# Designing a nanobody against a Sphingomonas heme-binding protein

The target, a heme-binding protein from an unclassified Sphingomonas: MNANLHQARKFCESVLEHAERYNLNVSVVAVDKGGHLIAMYRTDHAIFASAEAARRKAVAASALAMPTSSMVDMFRNDPLVTTALSASGDMLVVPGGFPMIVDGNCVGGYGIAGGHYSEDEMLGGRALAALAGRDYEPA

The starting nanobody: QVQLQESGGGLVQPGGSLRLSCAASGSIAGIDHVGWYRQAPGKQREPVAISVLGRYTSYAEPVKGRFTISRDNAQNKVYLQMNSLKPEDTAVYYCWLRGSGTSENSWGQGTQVTVSS

A model of the two together, with the target as the first chain:
């Protein structure tokens, strides 16, 4: 029930495949439940700031066990919480963060940054949809 | 745990259409992953259509362009529109949900789709 590199690589590679298809330049990051880095990929033309933004989105998704877009929706009428979490320096509550789920449990998080946050989310969402189709494969 | 019940299966001729419906016993508004799987006789259950956050979709190659997944959060239903059906689409179709940060996957009981000339 722990986050591992194999799962993180599958997600990140799927994000990179979609980023190439849509001609987007991003960083994608996977962290474990404690927020410690497992993997990080940055496309050749992604801006420097995208790597840290992606990491903070991953940490937010891991800590709260939900997509960062869902956090935004949840606190729409109470922005104090999202502002406070983002101001901590460890989390970024902006779309593009997704929890890493194994056997129904959140074991870490993923983050994508580099485009507009709607594009970041789209890349992660399509990657998860593709991987969810494979989660049913027998060992 | 949310309970799921599929409907809309049946016997159809090649080239025909069916619309599968999956009724959930509770709210699906917070459910991030919904999908349809199928299992043909003698084969493993395989994904057909997966939707993430209600808008990011993946379809199995044999069904791309013919099948469409959708959801209605207000009615707590998930749909699979199946057009241009082929004998190869014959299978039991299962509705599936997985929420983020929640417990186990929820599966329906399945509905039989038979495409026969």
């Amino acid at each position: 029930m722990n986050a591992n590199l194999h799962q993180a690589r599958k997600f990140c590679e799927s994000v990179l495949e979609h980023a190439e298809r849509y001609n987007l330049n991003v960083s994608v990051v996977a962290v474990d439940k404690g927020g410690h880095l497992i993997a990080m990929y940055r496309t050749d033309h992604a801006i420097f700031a995208s790597a840290e933004a992606a990491r903070r989105k991953a940490v937010a998704a891991s800590a709260l066990a939900m997509p960062t877009s869902s956090m935004v929706d949840m606190f729409r009428n109470d922005p104090l919480v999202t502002t406070a979490l983002s101001a901590s320096g460890d989390m970024l509550v902006v779309p593009g963060g997704f929890p890493m789920i194994v056997d129904g449990n959140c074991v870490g998080g993923y983050g994508i940054a580099g485009g507009h946050y709607s594009e970041d989310e789209m890349l992660g969402g399509r990657a998860l949809a593709a991987l969810a189709g494979r989660d049913y494969e027998p060992a | 745990q949310v309970q799921l019940q599929e409907s809309g299966g049946g016997l159809v001729q090649p080239g025909g259409s069916l619309r599968l419906s999956c009724a959930a016993s509770g709210s699906i508004a917070g459910i991030d992953h919904v999908g349809w799987y199928r299992q043909a006789p003698g084969k493993q259950r395989e994904p057909v259509a997966i939707s993430v956050l209600g808008r990011y979709t993946s379809y199995a190659e044999p069904v791309k362009g013919r099948f469409t997944i959708s959801r209605d959060n207000a009615q707590n239903k998930v749909y699979l529109q199946m057009n241009s059906l082929k004998p190869e689409d014959t299978a039991v179709y299962y509705c599936w949900l997985r929420g983020s940060g929640t417990s186990e996957n929820s599966w329906g009981q399945g509905t039989q789709v038979t495409v026969s000339s």

The site combined a helical stretch of the target, from Glu121 to Ala129, with nearby strand and loop residues, including Pro67, Phe98, Ile101 and Tyr136. The binder's CDR2 made most of the starting contacts, including a salt bridge from its Arg55 to the target's Glu121.

Numbering is sequential along each chain and follows no antibody scheme. Every structure and binding effect described here was computed, not measured.

## Round 1: Y56F

The binder's Tyr56, in CDR2, lay against the target's Glu121, Met122, Gly125 and Arg126. With phenylalanine there, predicted binding was weaker than for the starting design, and no reliable pose emerged. Only a hydroxyl had been removed, suggesting that this partly charged surface favored a polar tip on the ring.

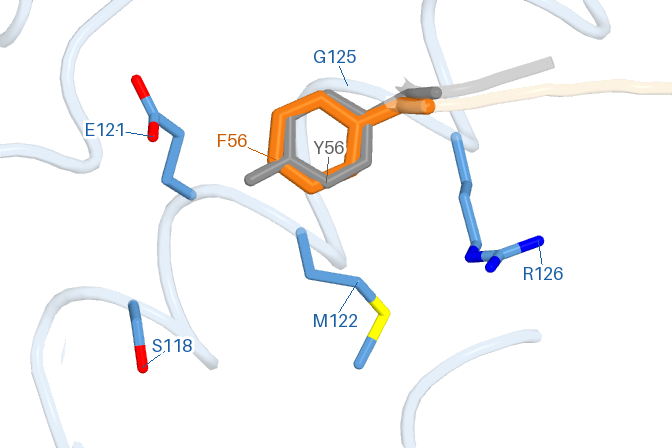
Y56F near the target's Glu121, Met122 and Arg126, with the old side chain gray, the new one orange and target residues blue. Only one of the repeated predictions is pictured each time, with dashes for its possible hydrogen bonds; a bond that most other predictions lack is treated as absent in the text.

## Round 2: V52F + Y56Q + G101L

In CDR2, Val52 touched the target's Leu128 and Tyr56 covered the helix, while Gly101 in CDR3 grazed the target's Ala65. The variant scored below the starting design and could not be placed with confidence. Added bulk or the lost ring could have been responsible.

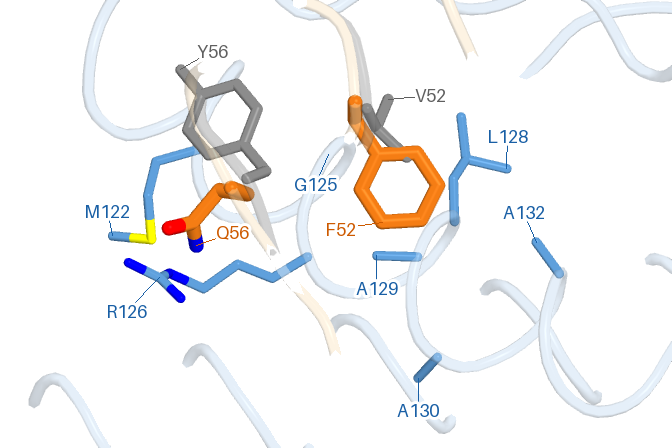
Y56Q and V52F laid onto the earlier pose, near the target's Met122, Arg126 and Leu128.

## Round 3: Y56F + G99A + S103R

Tyr56 again lost its hydroxyl, alongside two CDR3 changes: Gly99 had no steady contact, and Ser103 skimmed the target's Gly104. Predicted binding was reduced, and the pose was uncertain. The CDR3 changes evidently did not compensate for Y56F.

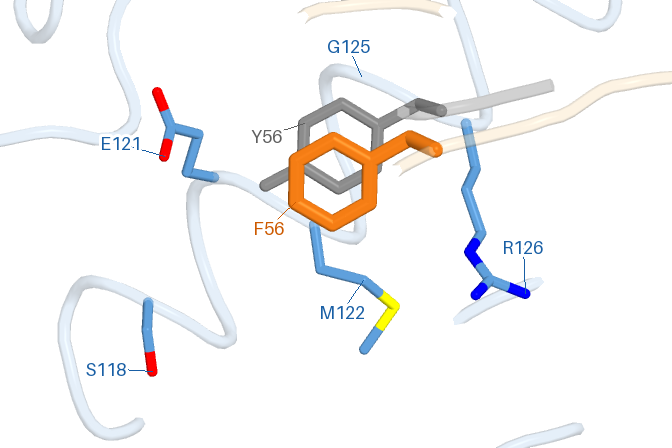
Y56F beside the target's Glu121, Met122, Gly125 and Arg126.

## Round 4: N105D

The binder's Asn105, in CDR3, had no steady partner on the target. The aspartate variant was predicted to bind better and became the current lead. The pose shifted, leaving Asp105 lightly touching the target's Gly104 and Tyr136. Aspartate keeps asparagine's shape but adds a negative charge, which may have helped seat the loop, though such faint contacts explain little.

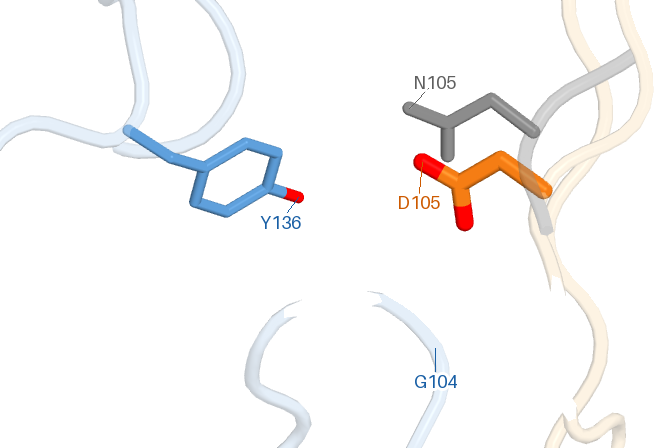
N105D with the target's Gly104 and Tyr136.

## Round 5: T57S + S58A + D105H

In CDR2, Thr57 brushed the target's Arg126 and Ala129, and Ser58 rested on Ala129. Asp105 lay near the target's Gly104 and Tyr136. This combination scored below the current lead, with no dependable pose. Giving up the helpful aspartate was a plausible cause, but was not tested alone.

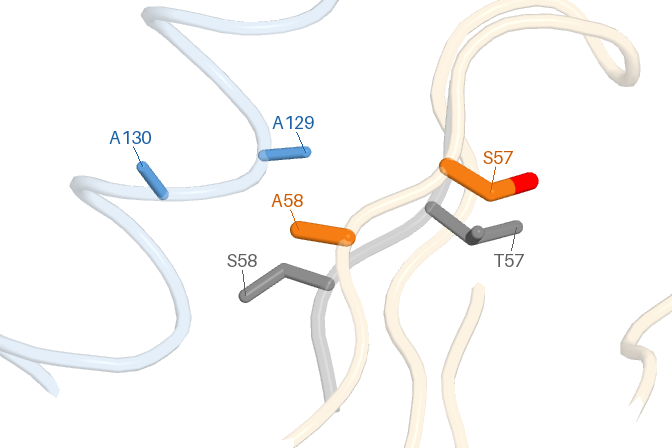
S58A and T57S near the target's Ala129 and Ala130.

## Round 6: Y56N + G101Y + S103Y

In the current lead, Tyr56 both covered the helix and hydrogen-bonded to the target's Glu121. The binder's Gly101 and Ser103 only grazed the target's Ala65 and Gly104, respectively. Predicted binding was much weaker, and the placement was unreliable. Asparagine probably lacked tyrosine's reach, and two new rings may have crowded CDR3.

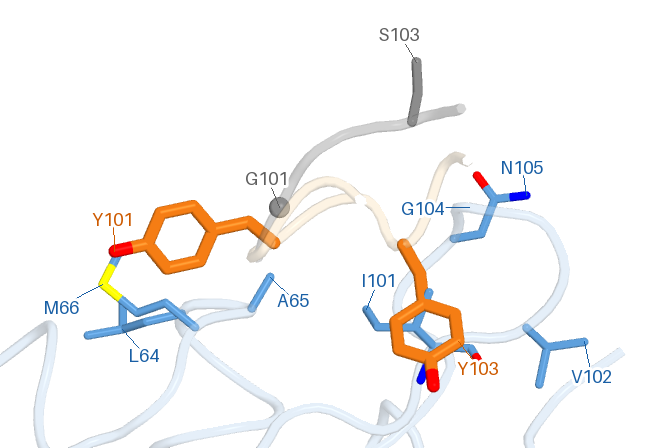
G101Y and S103Y laid onto the earlier pose, near the target's Ala65, Met66 and Gly104.

## Round 7: L53F

Leu53, in CDR2, nestled among the target's Pro67, Phe98 and Glu121. Phenylalanine scored far below the current lead and gave no trustworthy pose. Both side chains are hydrophobic, so the likely problem was fitting a larger, rigid ring into leucine's space.

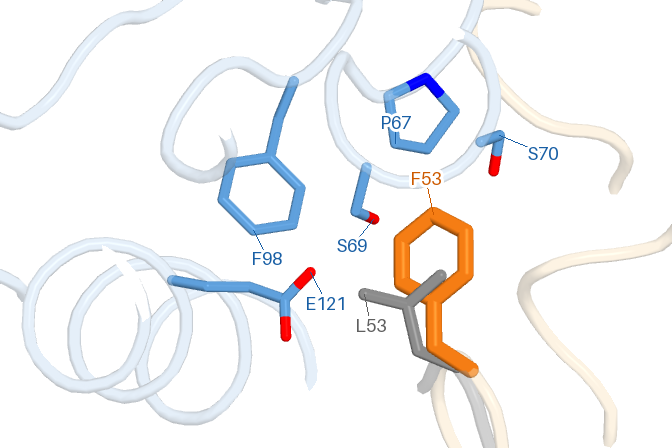
L53F laid onto the earlier pose, among the target's Pro67, Phe98 and Glu121.

## Round 8: Y56P

Proline replaced Tyr56, the binder's ring against the helix and hydrogen-bond partner for the target's Glu121. The variant was predicted to bind far worse, and its position was unresolved. Proline offers neither ring face nor hydroxyl, and its constrained backbone may also have distorted CDR2.

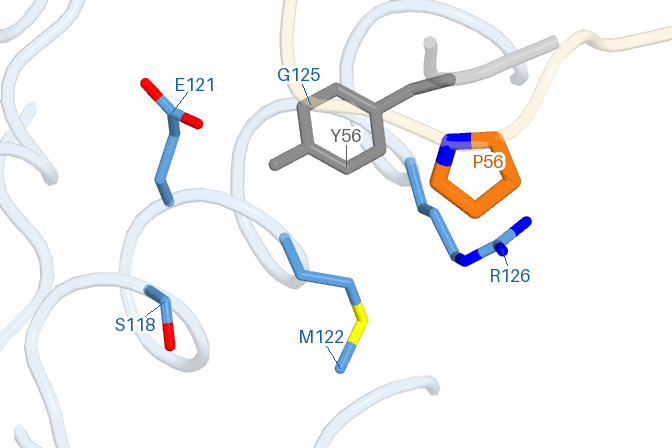
Y56P laid onto the earlier pose, beside the target's Glu121, Met122 and Arg126.

## Round 9: S103G

The binder's Ser103 made only glancing contact with the target's Gly104. With glycine, predicted binding was essentially unchanged, and the current lead was kept. Gly103 skimmed the target's Ile101, Gly104 and Asn105. The binder's Ile50 gained packing on Ala129, and its Glu104 formed a backbone-to-backbone hydrogen bond with the target's Gly104. Added flexibility may have offset these gains.

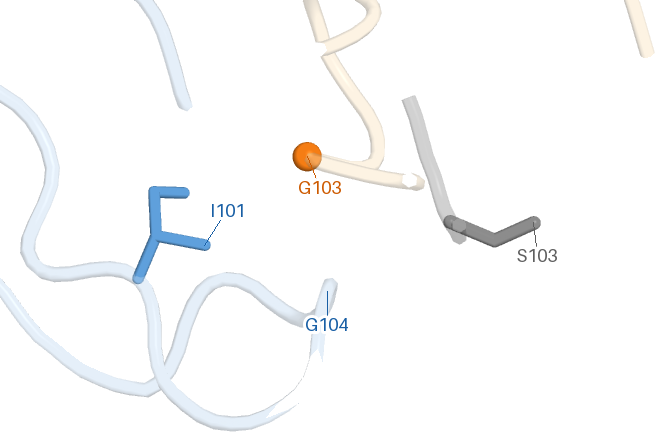
S103G near the target's Ile101 and Gly104, with the old binder laid onto the new pose.

## Round 10: S58I

The binder's Ser58 sat against Ala129 on the target's helix. Isoleucine greatly reduced predicted binding and left no credible pose. Although alanine is a reasonable hydrophobic partner, there was probably too little room for a branched side chain.

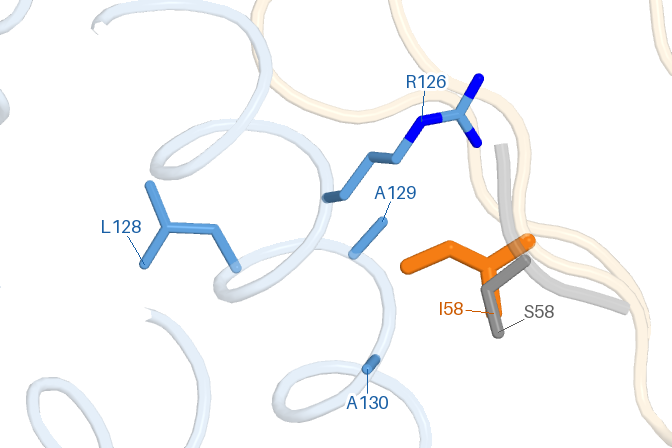
S58I laid onto the earlier pose, near the target's Arg126, Leu128 and Ala129.

## Round 11: R98Y + G101V + S103Y

Arg98, in CDR3, leaned on the target's Ile101 and Tyr136, while the binder's Gly101 and Ser103 had only marginal contacts. The variant scored below the current lead and could not be confidently placed. Losing arginine's flexible reach or enlarging the two small residues could each account for this.

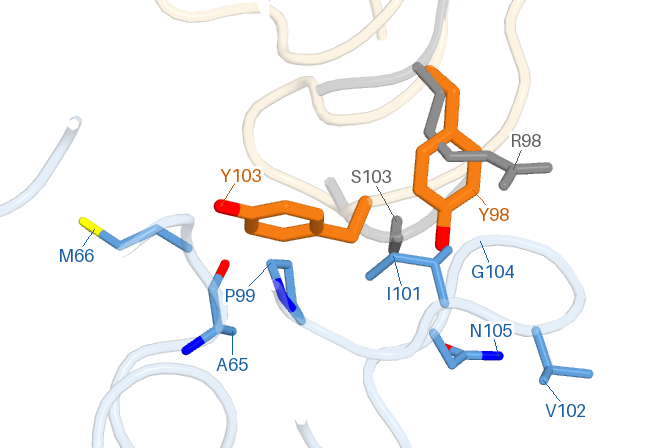
S103Y and R98Y laid onto the earlier pose, near the target's Met66, Ile101 and Gly104.

## Round 12: A29R + H33Y + S58G

In CDR1, Ala29 had no steady contact and His33 touched the target's Leu128. Ser58, in CDR2, rested on Ala129. Predicted binding was much stronger, and this variant, still carrying N105D, became the current lead.

The pose shifted. Arg29 reached the target's Met74, Tyr33 kept the Leu128 contact, and Gly58 only grazed Ala129. The binder's Asp32 gained a hydrogen bond to Ser70, its Pro47 met Ala132, and its Ile50 met Ala129. Arginine's long chain and tyrosine's larger ring may have improved hydrophobic packing, while glycine may have let the helix settle closer. No change could be credited individually.

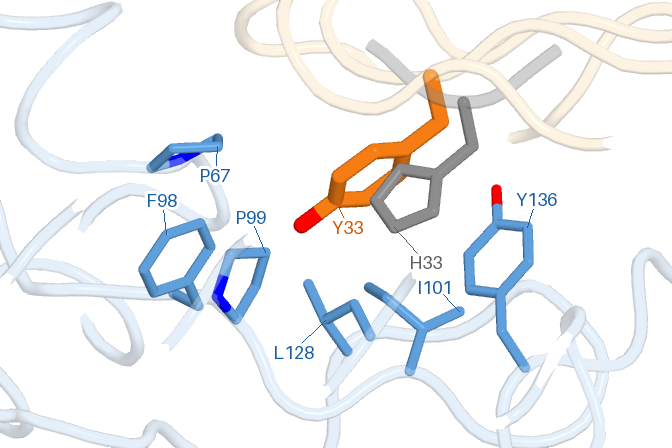
H33Y with the target's Phe98, Ile101 and Leu128.

## Round 13: D32N + R98T + S100R

The binder's Asp32, in CDR1, touched the target's Pro67 and hydrogen-bonded to Ser70. In CDR3, Arg98 lay on the target's Ile101 and bonded to its Gly104 backbone, while Ser100 brushed Ser70 and Met74. The variant scored far below the current lead.

Asn32 preserved both contacts, but Thr98 held none steadily, and Tyr56 lost its hold on the target's Glu121. New packing by Arg100 on the target's Met66, and by Asp105 on its Gly104, did not compensate. Shortening Arg98 was a likely contributor.

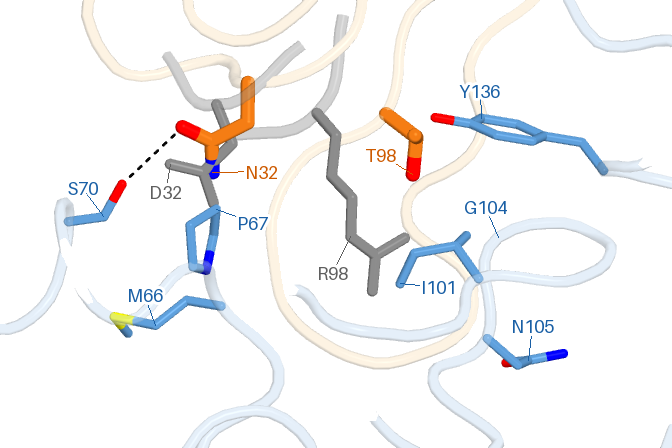
D32N and R98T near the target's Pro67, Ser70, Ile101 and Gly104.

## Round 14: V52T + R98Q + S103K

The binder's Val52 contacted the target's Leu128 and Ala129, Arg98 engaged its Ile101 and Gly104, and Ser103 skimmed its Gly104 and Asn105. Predicted binding was far weaker, with no convincing pose. Threonine may have been too polar for valine's hydrophobic patch, and glutamine too short to replace arginine, but their effects were not separated.

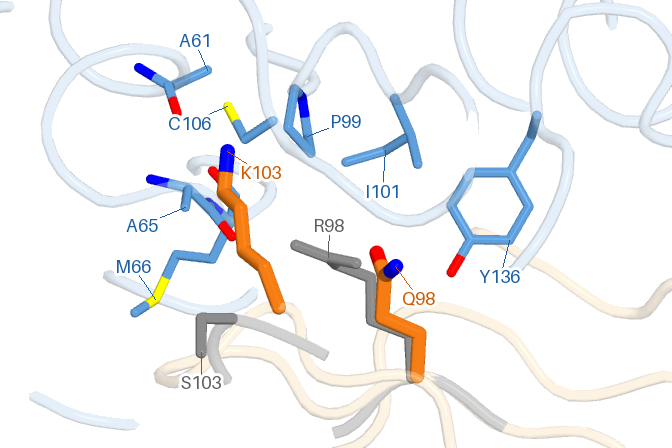
R98Q and S103K laid onto the earlier pose, near the target's Ala65, Ile101 and Tyr136.

## Round 15: L53F + Y56F + S100N

The binder's Leu53 sat among the target's Pro67, Phe98 and Glu121, Tyr56 bonded to Glu121, and Ser100 grazed Ser70 and Met74. This variant was predicted to bind much worse than the current lead.

It adopted a different pose: Phe53 met the target's Leu92, Val94 and Tyr117, Phe56 met its Glu52, Ala53 and Arg56, and Asn100 had no steady partner. Each phenylalanine had already been unfavorable alone, so together they probably undermined the original CDR2 fit.

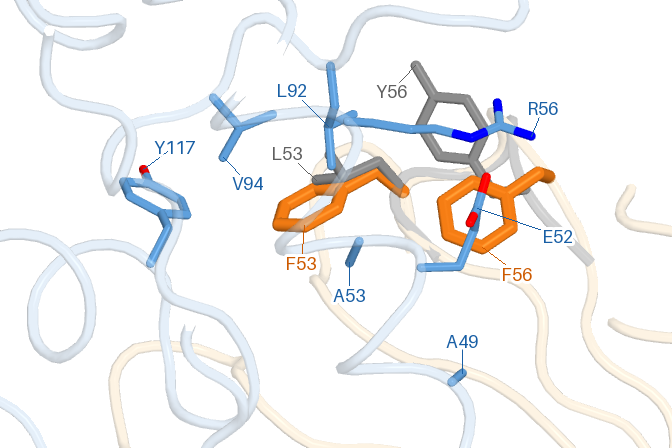
Y56F and L53F near the target's Glu52, Arg56, Leu92 and Tyr117, with the old binder laid onto the new pose.

## The final design

The best design came from round 12 and carried A29R + H33Y + S58G + N105D: QVQLQESGGGLVQPGGSLRLSCAASGSIRGIDYVGWYRQAPGKQREPVAISVLGRYTGYAEPVKGRFTISRDNAQNKVYLQMNSLKPEDTAVYYCWLRGSGTSEDSWGQGTQVTVSS

It scored far above the start, with a confidently predicted interface. Its Asp105 hydrogen-bonded to the target's Tyr136, and its Tyr37, Trp96, Asp105 and Trp107 gathered around the target's Pro138.

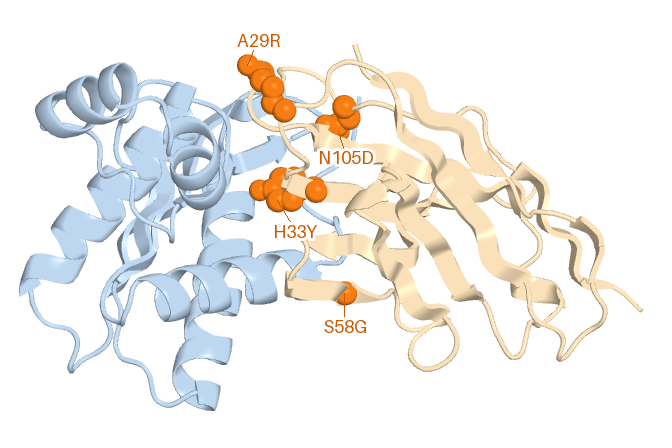
The final complex, with the target pale blue, the binder pale orange and the changed side chains as orange spheres.

## What this target wants from a binder

The predictions favor a close-fitting CDR2: leucine at 53 against the target's Pro67 and Phe98, and tyrosine at 56 offering a ring to the helix and a hydroxyl to Glu121. The binder's Arg55 salt bridge and hydrophobic Val52 complete that patch, though neither was tested alone.

Elsewhere on the binder, they favor aspartate at 105, keeping the long Arg98, and the combination of Arg29, Tyr33 and Gly58. They disfavor phenylalanine at 53, branched bulk at 58, and every replacement tried at 56. Larger residues at binder positions 101 and 103 appeared only in lower-scoring combinations, so small ones remain the more cautious choice.